Side-chain substitutions in a minibinder against a Labilibaculum STAS/SEC14 domain-containing protein

Target sequence: MPDIYRYSILKDIGLIIQYHQNNITKNKMQQLKSDIINDKDFDPKFGFIVDLRNANINLTEDELLEYGNWVKENVKLKGLMRLVLLTSTPDHVAKTILFTLNENISPLQYKTFSTVEASIRWLNIDNCHLDYVTRAIEKLFVD

Starting sequence of the binder: MSEEEARRLYERFLAAIREKLARFGPEEQLIKLRELVESAKGLYHPKILARAVLEVAEELGFPEVVEEAEEILRQ

Folding the sequences together gives this model.
């Protein structure tokens, strides 16, 4: 099963979706985040979903902290950006909850959820877009 | 989820929350605990995290968080 690092920017609803499959490492995550922030459609006012449901989070606690600090230093935002960590396994939840408790989440606010519906609700995206968002994420793992 | 996996996850949550919140004063501890309650509502197994948050909120003296966590546990 291949490692997947993909994203899409849904400009019409102000949402960035990011999808992972199999192994996640610090350096590759940094590269993907750089690609996203340099995308012509990137907008720091958008909400953000990182879909980890099919991923293996292959980072140590120190690497998670280093990544969080790197994001803070390299993602220059005007205001608070909300980022969902979308999870499916107990290991996902434990690792992402630890990450969200990190004091260096400003200017980003992270929260862990297990469903797309909870994610878009917290991001203030109308629930009428639930099927649209679900299908957009599915397109990332099918391609 | 097996009962063993749920117990291990509860213990991981409890340890992680205690360790990370120890660095913060009461105002930030309250904010973090309320964020965890909101996250619990969106999990497949919300009661596991809610139970860990309840215990920490009781230890630290945040009755509003205790009430919020208890609401999840009653579902």
């Amino acid at each position: 099963m291949p490692d997947i690092y993909r994203y899409s920017i849904l400009k019409d609803i102000g949402l960035i979706i990011q999808y992972h499959q199999n192994n996640i490492t610090k350096n590759k995550m940094q590269q993907l985040k750089s690609d996203i922030i340099n995308d012509k459609d990137f907008d720091p006012k958008f909400g953000f979903i990182v879909d980890l449901r099919n991923a293996n989070i292959n980072l140590t606690e120190d690497e998670l902290l280093e990544y969080g600090n790197w994001v803070k230093e390299n993602v220059k935002l005007k205001g608070l950006m909300r980022l969902v960590l979308l999870t499916s396994t107990p290991d996902h939840v434990a690792k992402t909850i630890l990450f969200t408790l990190n004091e260096n989440i400003s200017p980003l606010q992270y929260k862990t959820f297990s469903t797309v519906e909870a994610s878009i609700r917290w991001l203030n995206i109308d629930n009428c877009h639930l099927d649209y968002v679900t299908r957009a994420i599915e397109k990332l793992f099918v391609d | 989820m097996s009962e063993e996996e749920a117990r291990r996850l509860y213990e991981r949550f409890l340890a992680a929350i205690r360790e990370k919140l120890a660095r913060f004063g009461p105002e930030e501890q309250l904010i973090k605990l309320r964020e965890l309650v909101e996250s619990a509502k969106g999990l497949y197994h919300p009661k596991i995290l809610a139970r860990a948050v309840l215990e920490v909120a009781e230890e630290l003296g945040f009755p509003e968080v205790v009430e919020e966590a208890e609401e999840i546990l009653r579902q």

All structures and binding outcomes described here were computed predictions, not measurements.

(1) The first variant carried Y44S. Binder Tyr44, in a loop, packed against target Ser88 and Ser114 and made a backbone hydrogen bond with the latter. Y44S left the binder about equally good in predicted binding, and the starting design remained the current lead. Serine lost the packing but kept the hydrogen bond, which suggested that the main chain mattered more here than the ring.

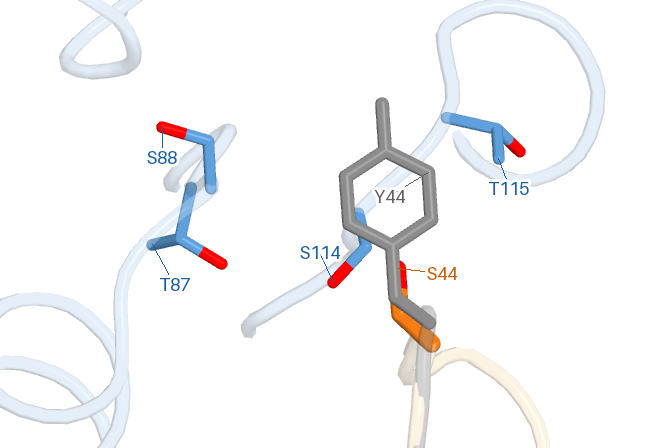
Y44S beside target Ser88 and Ser114, with the old side chain in gray, the new one in orange and target residues in blue. Only one of the repeated predictions is pictured each time, with dashes for its possible hydrogen bonds; the text goes by what most predictions agree on, which may be fewer bonds.

(2) E38R reversed the charge of a residue in binder helix 2 that lay against target Lys111. With E38R, the binder was predicted to grip the target less well. No reliable pose emerged, but placing a positive side chain beside a lysine was a plausible cause.

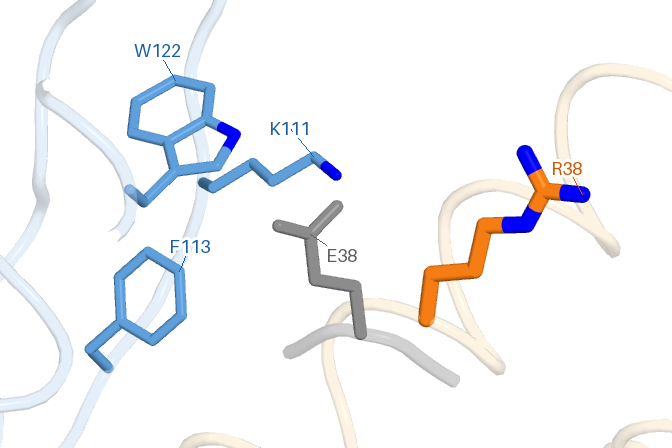
E38R with target Lys111, Phe113 and Trp122.

(3) L49K altered binder helix 3, where the leucine just grazed target Ile97. The predicted result was a worse binder, with no dependable placement on the target. A charge probably suited this nonpolar neighborhood poorly, and it may also have disturbed the binder's own packing.

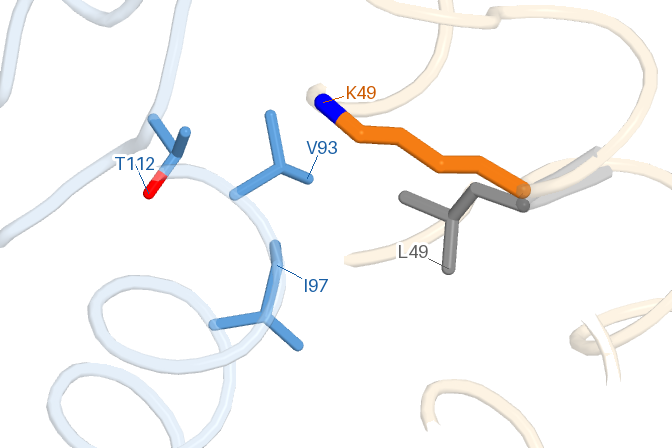
L49K laid onto the earlier design's pose, with target Val93, Ile97 and Thr112.

(4) E35W/S39L enlarged two residues in binder helix 2. Glu35 rested on target Lys111, while Ser39 lightly touched target Ile97 and the strand from Lys111 to Phe113. Given this pair, predicted binding dropped. The complex could not be modelled with confidence; crowding against the strand was possible, but neither substitution could be singled out.

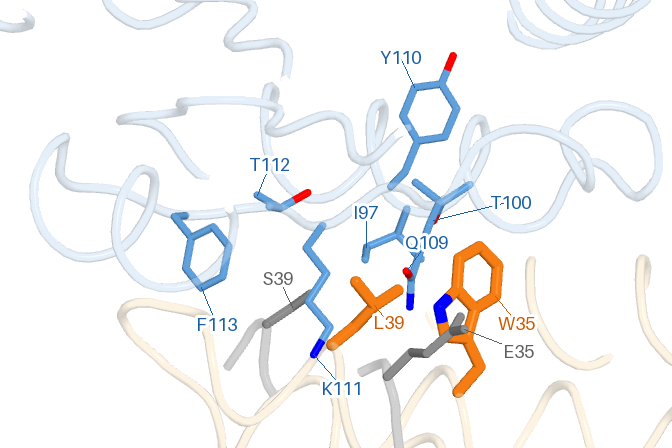
E35W/S39L with target Ile97 and the stretch from Gln109 to Phe113.

(5) I17V/S39T/Y44T combined three substitutions. Ile17, in binder helix 1, brushed target Leu101, binder Ser39 lay near the target strand, and binder Tyr44 met target Ser88 and Ser114. Predicted affinity worsened, and the starting design was again retained. With all three new side chains branched at the beta carbon and no trustworthy pose, the cause remained unresolved.

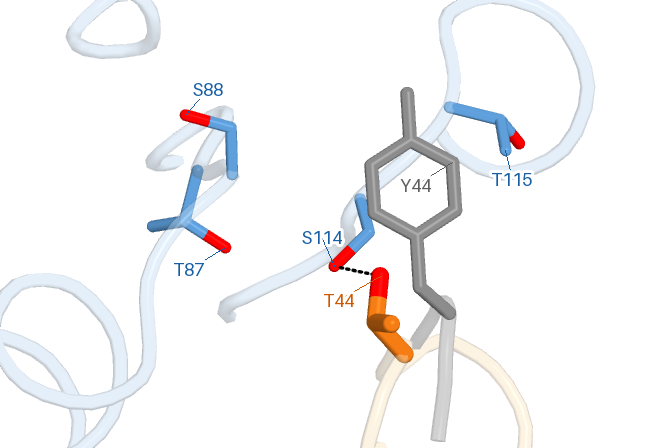
The Y44T substitution with target Thr87, Ser88, Ser114 and Thr115.

(6) E35N replaced the binder glutamate resting on target Lys111 with a shorter, neutral amide. In the model, the binder appeared to bind far more tightly, and this variant became the current lead. Asn35 hydrogen-bonded to target Lys111 and the backbone of target Tyr110, while binder Lys20 gained a hydrogen bond to target Asn102. The shorter polar side chain probably fitted the edge of the strand better than glutamate had.

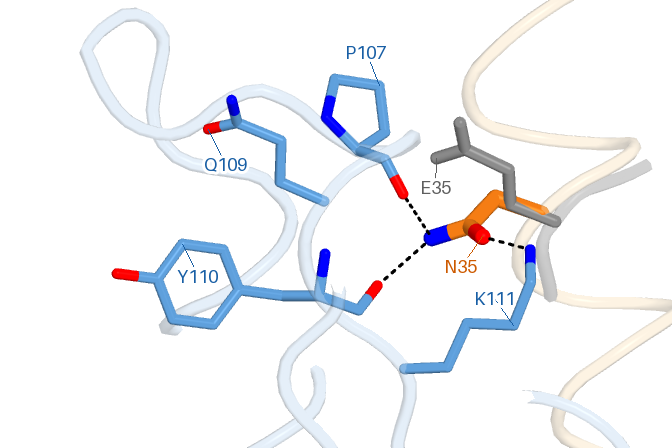
E35N with target Gln109, Tyr110 and Lys111.

(7) L43Q changed a binder loop residue that packed against target Val93, Thr112 and Phe113. It left the binder much weaker by prediction, without a credible pose. The likely reason was that a polar amide could not replace leucine on this largely hydrophobic patch.

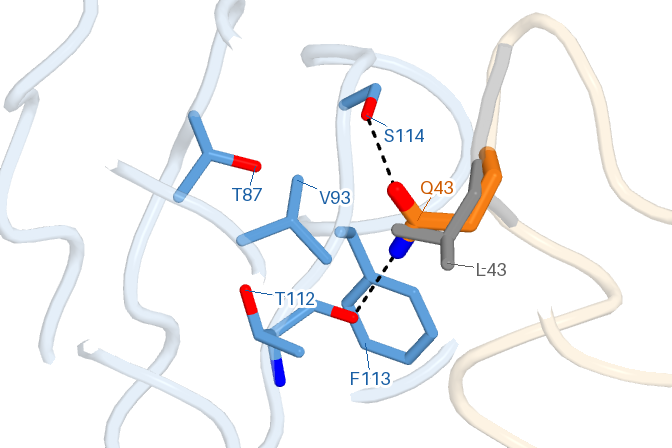
L43Q with target Val93, Thr112 and Phe113.

(8) G42D added a side chain in binder helix 2, where the glycine backbone hydrogen-bonded to the backbone of target Ser114. With G42D, the modelled grip on the target was far worse. The binding geometry became uncertain. Such a close approach of two main chains may have left no room for aspartate, or required a conformation that favors glycine.

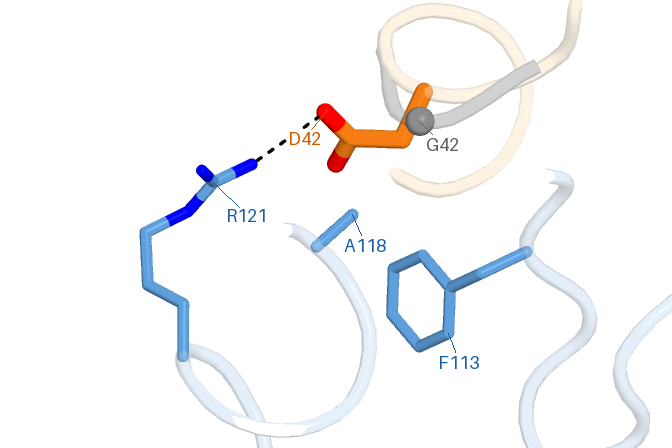
G42D with target Phe113, Ala118 and Arg121.

(9) I17R/N35E/S39K placed charges at three binder positions. In the current lead, Ile17 grazed target Leu101, Asn35 bonded to target Tyr110 and Lys111, and Ser39 hydrogen-bonded to the backbone of target Thr112. The prediction was a much worse binder, with no settled pose. Reverting position 35 presumably gave up the earlier gain, although the other charges could also have contributed.

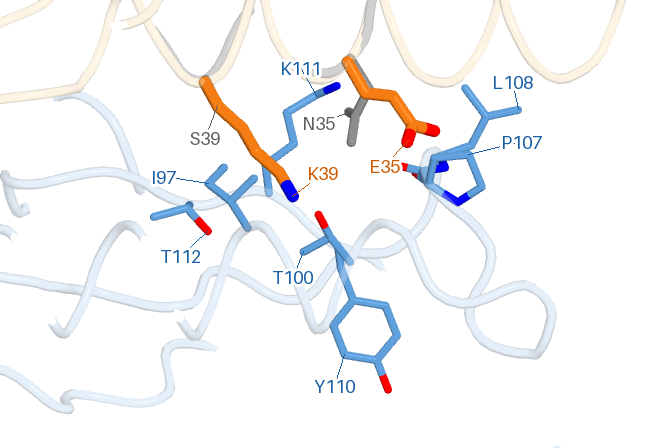
S39K and N35E laid onto the earlier design's pose, with target Ile97, Tyr110, Lys111 and Thr112.

(10) E28G/N35E/S39I lay entirely within binder helix 2. Glu28 had no lasting contact with the target, whereas Asn35 and Ser39 both hydrogen-bonded to it. Computed binding fell sharply, and no convincing complex was obtained. Isoleucine lacks the serine hydroxyl and glycine tends to destabilize helices, but these effects could not be separated from the return of Glu35.

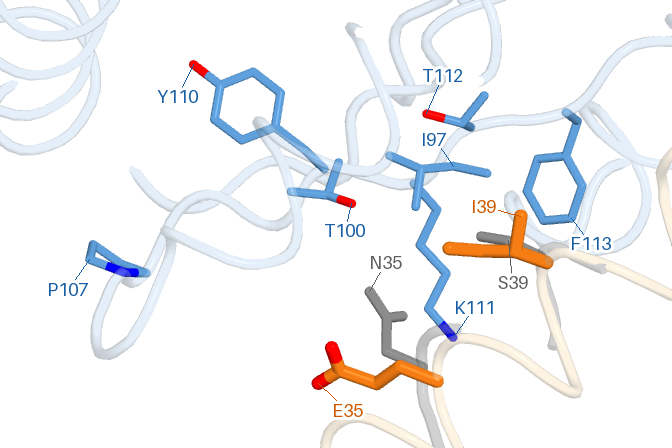
S39I and N35E with target Ile97, Tyr110, Lys111 and Thr112.

(11) F24Y/L49Q made two binder residues more polar. Phe24, in a loop, lay against target Glu103, and Leu49 skimmed target Ile97. Predicted affinity worsened greatly, and the pose was unreliable. Together with L49K, this was consistent with a need for a nonpolar residue at position 49, although the added tyrosine hydroxyl might have shared the responsibility.

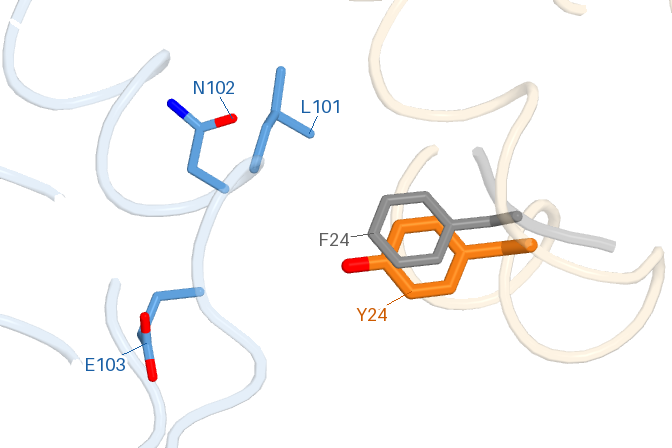
The F24Y substitution with target Leu101, Asn102 and Glu103.

(12) S39T added a methyl group to the binder serine that hydrogen-bonded to the backbone of target Thr112. The modelled binder appeared to bind far less tightly. Thr39 packed against that residue without the hydrogen bond. Binder Asn35 likewise exchanged its hydrogen bond to target Lys111 for simple packing, and binder Leu36 lost contact with target Ile97. The site seemed too tight for even one extra methyl, in keeping with the losses in every other variant that enlarged Ser39.

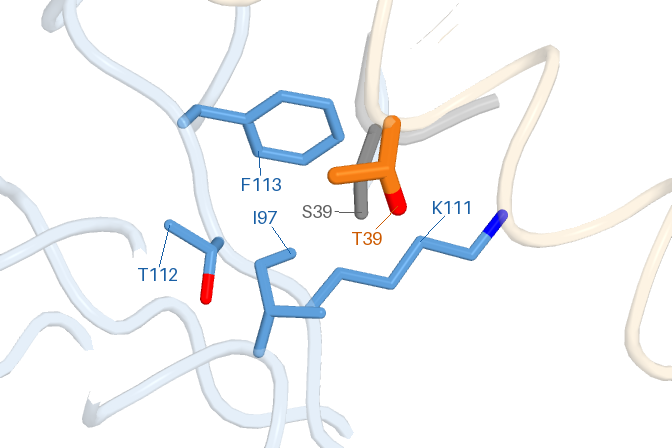
S39T with target Ile97, Lys111, Thr112 and Phe113.

(13) E38K put a lysine in place of the binder glutamate lying against target Lys111. It left the binder weaker in the prediction. Lys38 still packed against the same residue, so lost contact was not the evident cause. As with arginine, repulsion between like charges offered the simplest explanation.

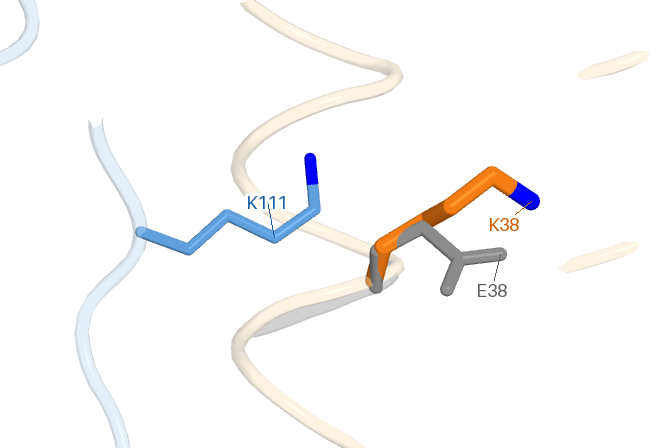
E38K with target Lys111.

(14) L36I exchanged a leucine in binder helix 2, packed against target Ile97 and Leu101, for its isomer. With L36I, the binder was expected to grip the target less well. Ile36 kept Leu101 but lost Ile97, which binder Leu49 now contacted. Shape evidently mattered as well as hydrophobicity, with leucine better able to span both target residues.

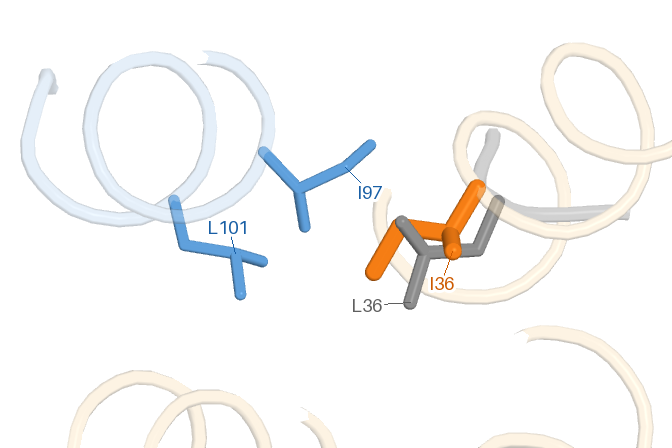
L36I with target Ile97 and Leu101.

(15) L21Y introduced an aromatic ring in binder helix 1, where the leucine made only glancing contact with target Leu101. The computed outcome was a far worse binder that could not be placed reliably. So slight a contact did not explain the loss; tyrosine may have crowded the interface or the binder's own helices.

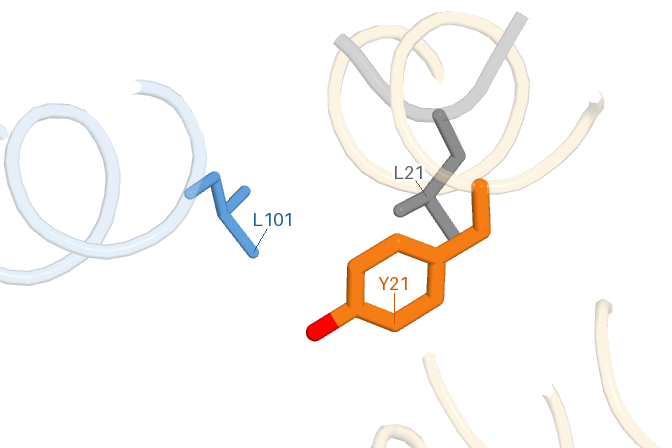
L21Y with target Leu101.

(16) I31K/H45F changed one residue in binder helix 2 and another in the following loop, neither in steady contact with the target. Predicted binding rose, and both substitutions entered the current lead. Phe45 packed against target Pro90 and Val93, while Lys31 still made no persistent contact. Added hydrophobic coverage was a plausible source of the gain, but neither substitution was tested alone.

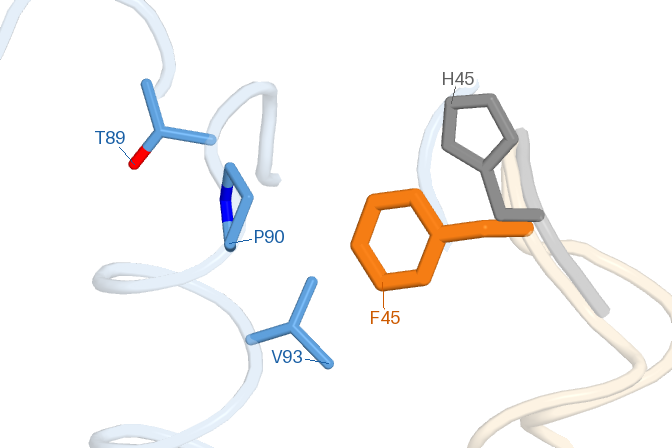
The H45F substitution with target Thr89, Pro90 and Val93.

(17) A16G/R23K/N35D came next. In binder helix 1, Ala16 packed against target Leu98 and Arg23 had no steady partner, while binder Asn35 hydrogen-bonded to target Tyr110 and Lys111. Predicted affinity improved, and all three substitutions were carried forward. Asp35 packed against target Lys111 and formed a salt bridge with it, Gly16 only brushed target Leu98, and Lys23 remained without a partner. Aspartate may have combined the short reach of asparagine with a complementary charge, although its contribution was not isolated.

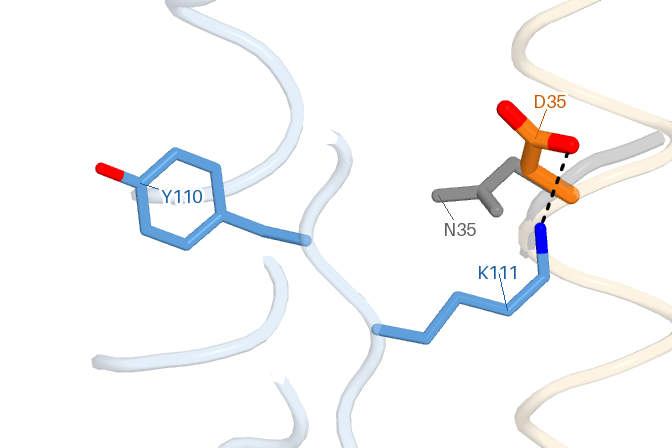
The N35D substitution with target Tyr110 and Lys111.

(18) I17K replaced a binder isoleucine that by now packed against target Leu101. In the model, the binder appeared to bind much less tightly. Lys17 kept that contact, and binder Leu9 gained one with target Ala94. However, binder Arg12, Phe13 and Leu36 lost their packing on target Ala94, Val93 and Leu101, respectively. A charge at this hydrophobic site had probably shifted the binder's seating along the target helix.

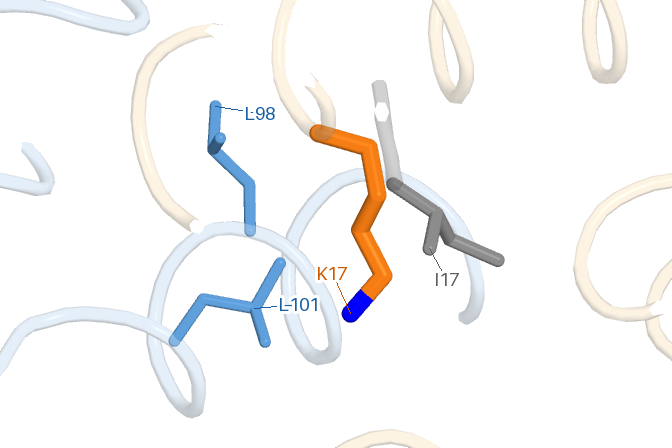
I17K with target Leu98 and Leu101.

(19) F24L/L43F interchanged two residue types in the binder's loops. Phe24 now only grazed target Leu101, whereas Leu43 packed against target Val93, Thr112 and Phe113. The pair left the binder far weaker in predicted binding, with no well-defined pose, and was not kept. Phenylalanine may have been too bulky for the site at position 43, but an effect of F24L could not be excluded.

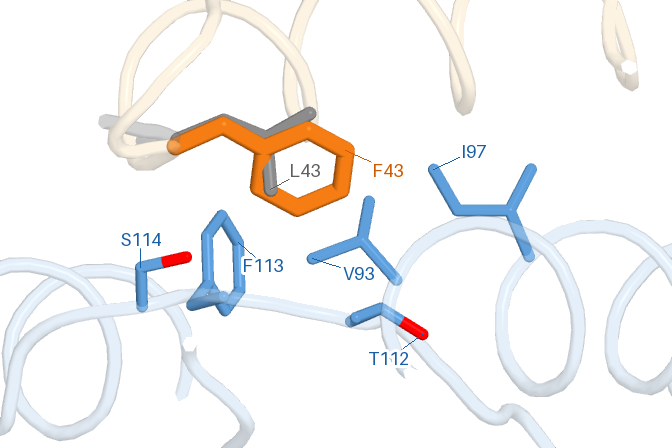
The L43F substitution with target Val93, Ile97, Thr112 and Phe113.

The best design overall was variant 17, which differed from the start by A16G/R23K/I31K/E35D/H45F. It was predicted to bind far better than the starting design, and its interface was modelled with confidence.

Final sequence of the binder: MSEEEARRLYERFLAGIREKLAKFGPEEQLKKLRDLVESAKGLYFPKILARAVLEVAEELGFPEVVEEAEEILRQ

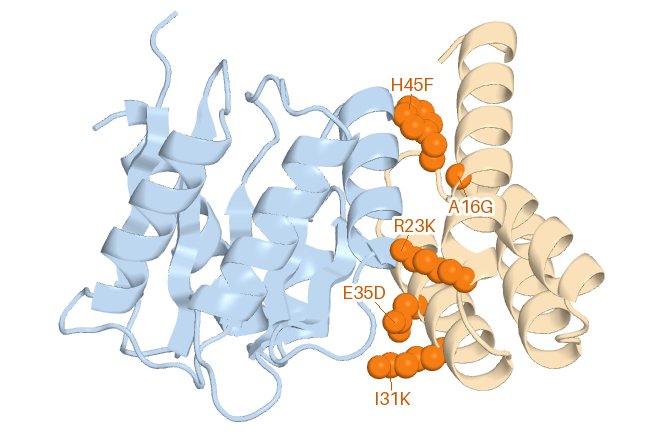
The final complex, with the target in pale blue, the binder in pale orange and side chains that differ from the start as orange spheres.

The predictions favored a binder that covered the target's helical face with well-fitted hydrophobic side chains. Binder Phe13, Ile17, Leu36 and Leu49 together covered target Val93, Ala94, Ile97 and Leu101, and binder Leu43 bridged from target Val93 to Thr112 and Phe113. Around this patch, binder Arg12 and Lys20 formed salt bridges with target Asp91 and Glu61, respectively, although neither position was varied. Phe45 arrived with a predicted gain, but its packing was not among the final model's contacts, so its role stayed uncertain.

Along the target strand and the loop after it, the predictions favored mostly small, polar residues: a short asparagine or aspartate at binder position 35 and an acid at 38, both facing target Lys111; serine at 39 for the backbone of target Thr112; and glycine at 42 for the backbone of target Ser114. Binder position 44 tolerated serine in place of tyrosine. The changes to avoid were positive charge at binder position 38, added bulk at 21, 39 or 42, isoleucine at 36, and charged or polar side chains at 17, 43 and 49.